# Designing a minibinder against a Pedobacter PylC N-terminal domain-containing protein

The target is a PylC N-terminal domain-containing protein from Pedobacter.

Target sequence: MKILITGGKSATALKLLKAFTEHEMVLADYDEVPSFSSAAYRFVSLGAKNEDTLAHTLLNNCLDENVAAILPLHDFEIEALAKATILFKEFNIEVLLPNQGDLMQYLNSKKSTNWAVFNHGNLIFATEPNETLIALAQATHLNGAYYVSEDDGQLNLALITI

Starting minibinder: MSIKEKLRELFFALRRMFRSLQEGDEKAFEADENYFNRLYDEVEEEKEKEELDEEEKEKIEKLLEFLYPFKAFIMSLAKKKKKEEKKQ

All structures and binding outcomes here come from computational prediction, and none has been measured in an assay.

## Trial 1: I74Y

Binder I74, on helix 3, has no steady target contact. I74Y seems to leave predicted affinity intact, so the starting design remains the reference, the best design so far. The tyrosine packs against and hydrogen-bonds to target H56, but binder F66 loses its backbone hydrogen bond to that histidine. This trade, along with new contacts to target L87 and E90, apparently brings no net benefit.

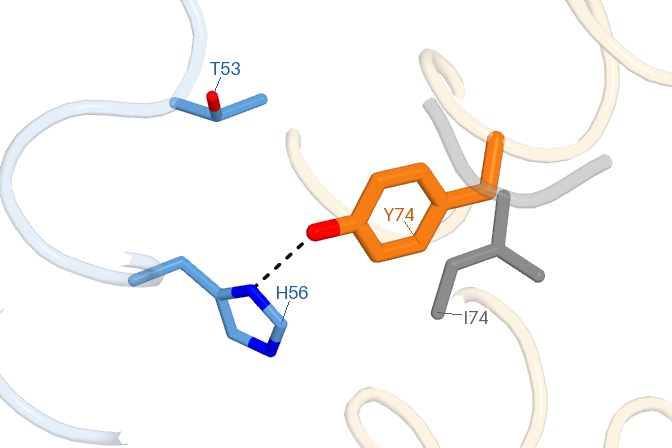
I74Y beside target T53 and H56, with the old side chain gray, the new one orange and target residues blue. The close-ups each come from a single predicted structure, whose polar contacts are dashed; the text goes by what most predictions agree on, which may be fewer bonds.

## Trial 2: R8F/L63V

Binder R8, on helix 1, rests on target F91, while binder L63, on helix 3, meets target I86, L87 and E90. The binder bearing R8F/L63V underperforms the reference in the prediction. It has no reliable placement on the target. Losing the charge or shortening the leucine could be responsible.

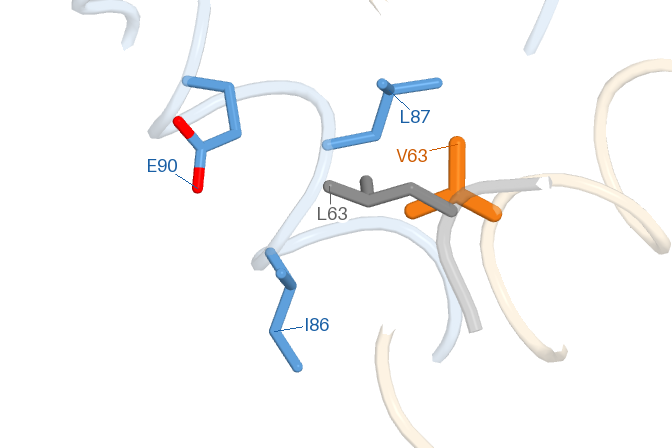
L63V with target I86, L87 and E90.

## Trial 3: F70H

Binder F70, on helix 3, lies against target H56. Against the reference, F70H likely loses on predicted binding. The docking becomes uncertain, perhaps because a smaller, more polar ring packs less well here.

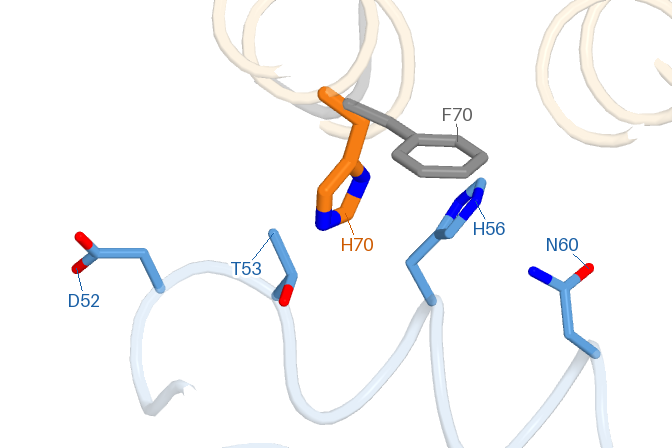
F70H with target D52, T53, H56 and N60.

## Trial 4: R8S/F66Q

Binder R8 touches target F91, and F66, on helix 3, covers target A55, H56, A84 and L87. When R8S/F66Q is applied, modelled contact with the target should weaken. No dependable complex emerges. Serine has little reach and glutamine is a doubtful match for a mostly nonpolar patch, so either could be at fault.

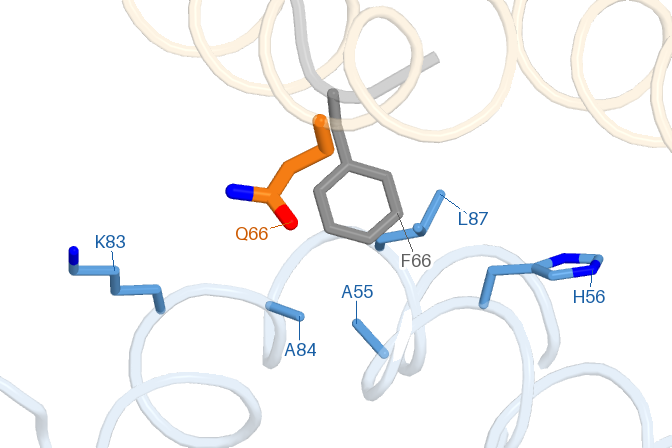
F66Q with target A55, H56, A84 and L87.

## Trial 5: F11I

Binder F11, on helix 1, spans target H56, L59, N60, L63 and F91. F11I seems to diminish predicted affinity. The binding mode is no longer well defined. Isoleucine is still hydrophobic, which suggests that the ring's size and shape matter too.

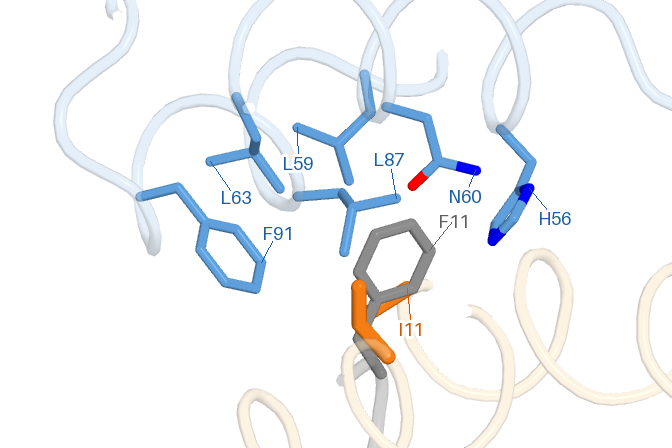
F11I with target H56, L59, N60, L63 and F91.

## Trial 6: R8Y/F11L

Binder R8 and F11 both touch target F91, with F11 extending across the helix carrying target H56. The binder bearing R8Y/F11L is predicted to fall far short of the reference. Its placement is too uncertain to read contacts from, though an aromatic at position 8 evidently does not rescue this design.

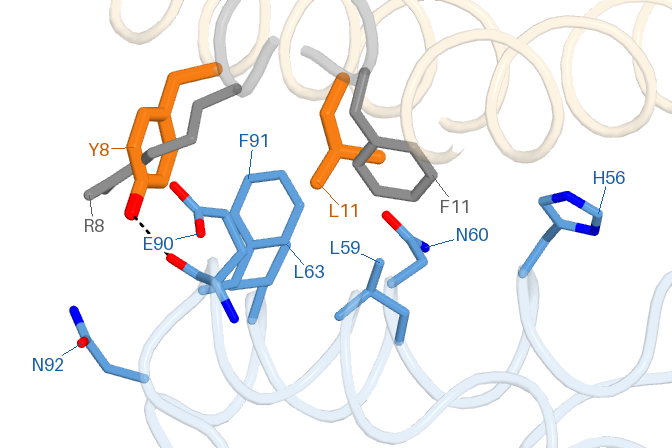
R8Y/F11L with target H56, L59, L63, E90 and F91.

## Trial 7: L63I/F66I

Binder L63 contacts target I86, L87 and E90, and F66 sits over target A55, H56, A84 and L87. Against the reference, L63I/F66I likely wins on predicted binding by a wide margin, and it becomes the new reference.

Binder I63 keeps the leucine's partners, while I66 confines itself to target A84 and L87. Binder L67 now reaches target L87, and F70 reaches target A55. The more compact pair may let helix 3 settle better, although neither substitution can be credited alone.

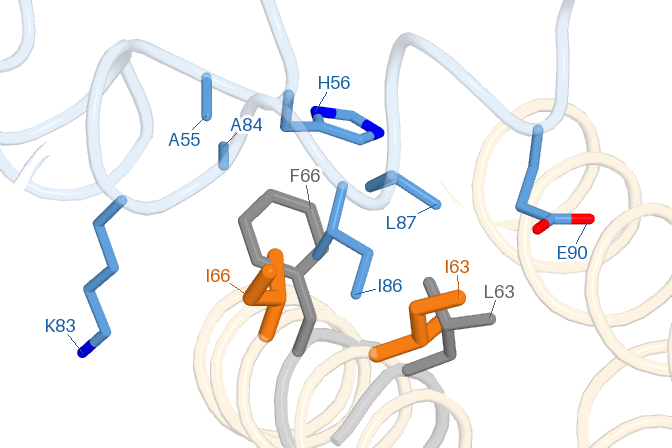
L63I/F66I with target A55, H56, A84, I86, L87 and E90.

## Trial 8: L14M/I66N

Binder L14, on helix 1, makes no consistent contact, while I66 rests on target A84 and L87. With L14M/I66N applied, the modelled interaction should weaken. Binder M14 finds no steady partner. N66 keeps the old contacts and hydrogen-bonds to the backbone of target K83, but binder F70 leaves target A55. Burying an amide on a nonpolar surface may cost more than the bond repays, though the methionine could contribute.

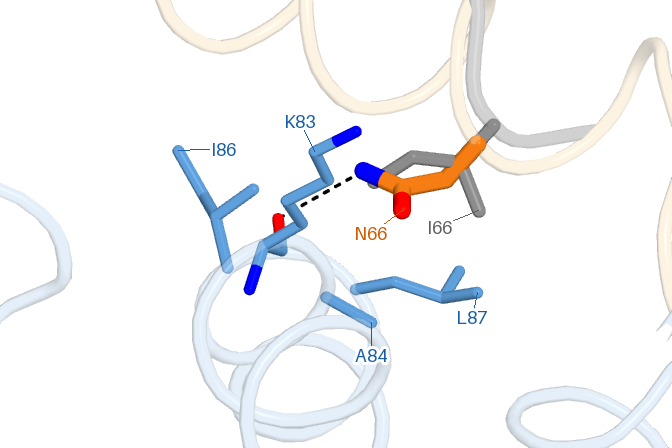
I66N with target K83, A84, I86 and L87.

## Trial 9: F11Y/R15F

Binder F11 fills the patch around target L59 and F91. One turn along, R15 touches target L63, hydrogen-bonds to target N60 and forms a salt bridge with target D64. F11Y/R15F seems to cut predicted affinity sharply. No convincing complex results. Phenylalanine cannot reproduce arginine's polar bonds, and the hydroxyl at position 11 may also fit poorly.

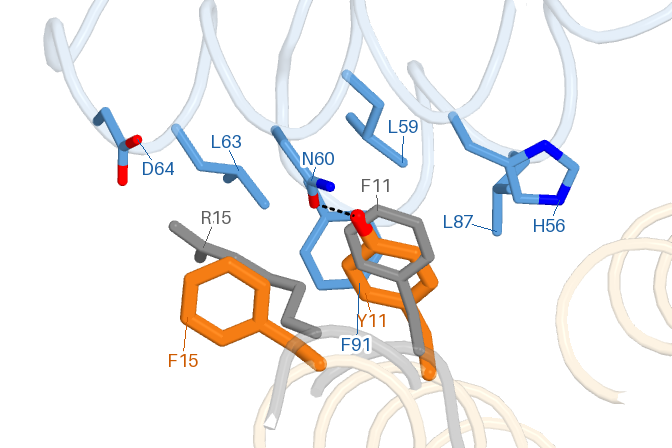
F11Y/R15F with target H56, L59, N60, L63, D64 and F91.

## Trial 10: F11L

This time binder F11, touching target H56, L59, N60, L63 and F91, changes alone. The binder bearing F11L does far worse than the reference in the prediction. Leucine retains only target L59 and F91, and a new hydrogen bond from binder R8 to the backbone of target E90 does not compensate. Leucine is probably too small to span the patch.

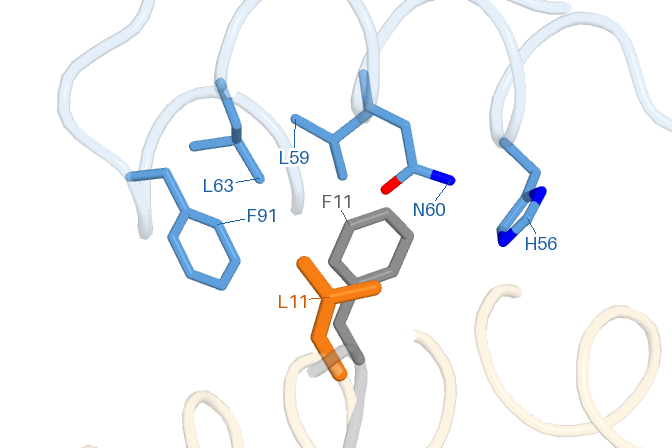
F11L with target H56, L59, N60, L63 and F91.

## Trial 11: I74Y

Binder I74 still lacks a steady partner in the reference carrying L63I/F66I. Here I74Y likely wins on predicted binding, and it is carried forward. The tyrosine again packs against and hydrogen-bonds to target H56, and now also lies on target T53 in the adjoining loop. With F66 already replaced, its backbone bond is no longer there to lose, which may explain why an earlier tie becomes a gain.

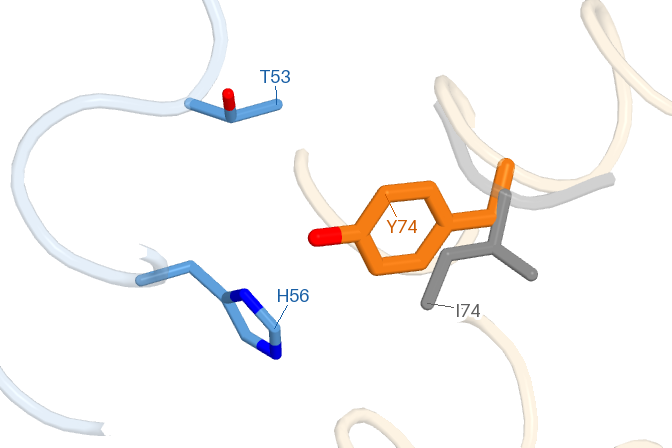
I74Y with target T53 and H56.

## Trial 12: F18L/F70L

Binder F18, on helix 1, only grazes target H56, while F70 covers target T53, A55 and H56. When F18L/F70L is applied, predicted binding should weaken. Binder L18 remains marginal, and L70 lets go of target A55. Reduced coverage at position 70 is a plausible cause, but a change in the binder's own packing at position 18 cannot be excluded.

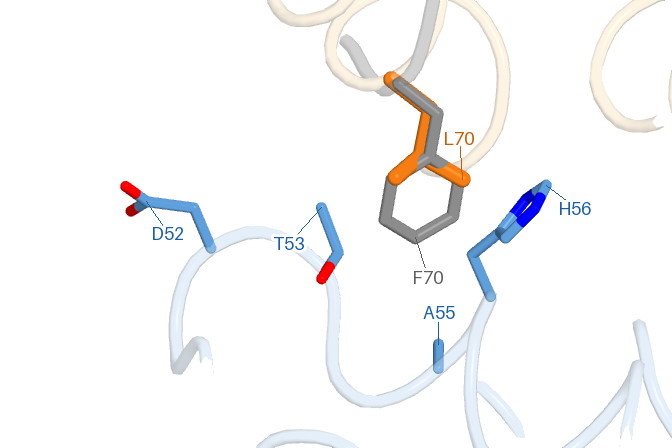
F70L with target D52, T53, A55 and H56.

## Trial 13: L14T/F73T

Binder L14 now brushes target H56, and F73, on helix 3, leans on target loop residues D52 and T53. L14T/F73T seems to enhance predicted affinity and joins the reference.

Binder T14 hydrogen-bonds to target H56, while T73 hardly reaches the loop. Binder K62 picks up target I86, and F70 shifts from target T53 to L87. Binder I63 loses target L87, and R15 loses its hydrogen bond to target N60. The gain could come from the new histidine bond, from less bulk beside the loop, or from both.

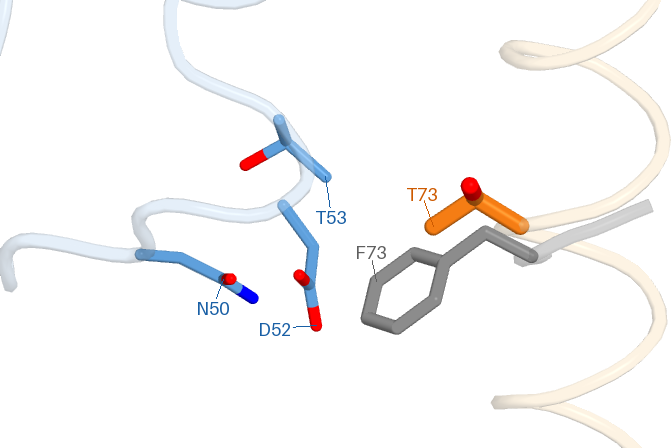
F73T with target N50, D52 and T53.

## Trial 14: F11Y/F70L

Binder F11 contacts target H56, L59, L63 and F91, while F70 contacts target A55, H56 and L87. The binder bearing F11Y/F70L trails the reference by a large predicted margin. Y11 keeps the packing and hydrogen-bonds to the side chain and backbone of target H56, but binder T14 loses its bond there. L70 retains only target H56. The hydroxyl may merely displace an existing partner while the leucine gives up nonpolar coverage.

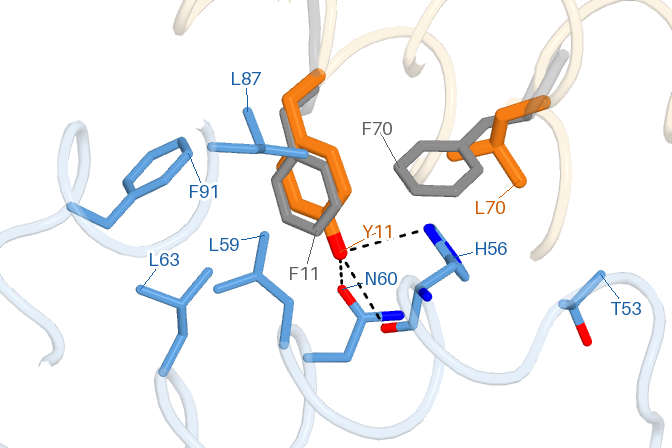
F11Y/F70L with target A-to-side neighbours T53, H56, L59, L63, L87 and F91.

## Trial 15: R8H/F11N

Binder R8 now forms a salt bridge with target E90 and shares target F91 with binder F11. Against the reference, R8H/F11N likely loses on predicted binding. H8 touches both of arginine's partners, with a hydrogen bond replacing the salt bridge. N11 hydrogen-bonds to target H56 and N60 and keeps F91, but abandons target L59 and L63. The new polar bonds probably cannot replace the lost burial and charge pairing.

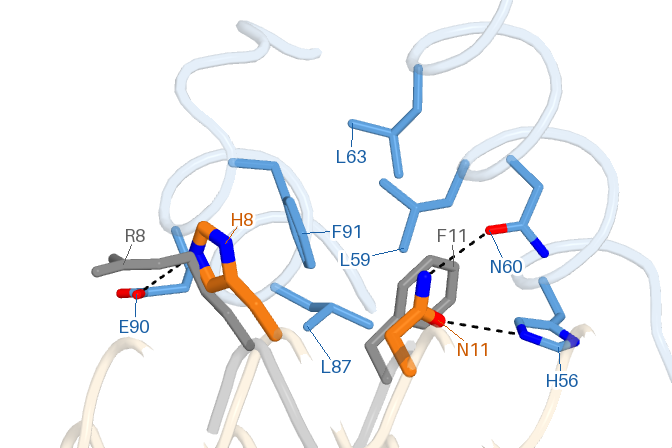
R8H/F11N with target H56, L59, N60, L63, E90 and F91.

## Trial 16: E33A

Binder E33, on helix 2, has no steady target contact. When E33A is applied, modelled binding should weaken greatly. Alanine has no steady contact either. Binder R15 and F18 gain contacts, while L67 loses target L87 and F70 loses target A55 and L87. The effect appears indirect, and the contacts do not explain its origin.

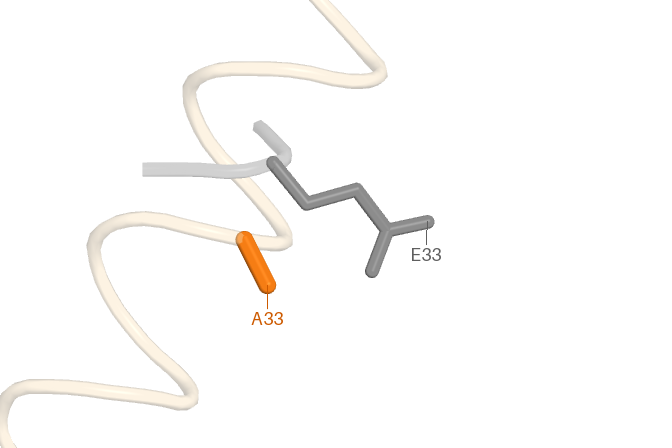
E33A, with no target residue close enough to draw.

## What this target wants from a binder

The best design comes from trial 13 and carries L14T/L63I/F66I/F73T/I74Y. It is predicted to bind far better than the start, with a confidently modelled interface.

Final minibinder: MSIKEKLRELFFATRRMFRSLQEGDEKAFEADENYFNRLYDEVEEEKEKEELDEEEKEKIEKILEILYPFKATYMSLAKKKKKEEKKQ

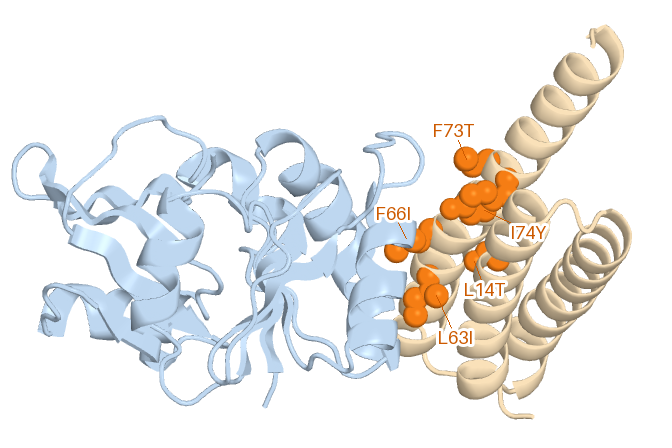
The final complex, with the target pale blue, the binder pale orange and side chains that differ from the start as orange spheres.

On binder helix 1, the predictions favor phenylalanine at position 11, covering target H56, L59, L63 and F91, with binder F12 also against F91. Positive charges flank this patch: binder K4 and R8 pair with target E90, and R15 with target D64. Neither arginine is changed alone, so their individual importance is less certain.

On helix 3, the predictions favor compact hydrophobic side chains, with I63, I66 and L67 over target A84, I86 and L87, followed by phenylalanine at position 70 across target A55, H56 and L87. Target H56 also suits hydrogen-bonding partners at binder positions 14 and 74, here threonine and tyrosine. Alongside T14, a small residue serves at position 73.

The predictions argue against replacing F11 or F70, and against trading nonpolar coverage for extra hydrogen bonds. They also favor keeping binder E33, even though it makes no steady contact with the target.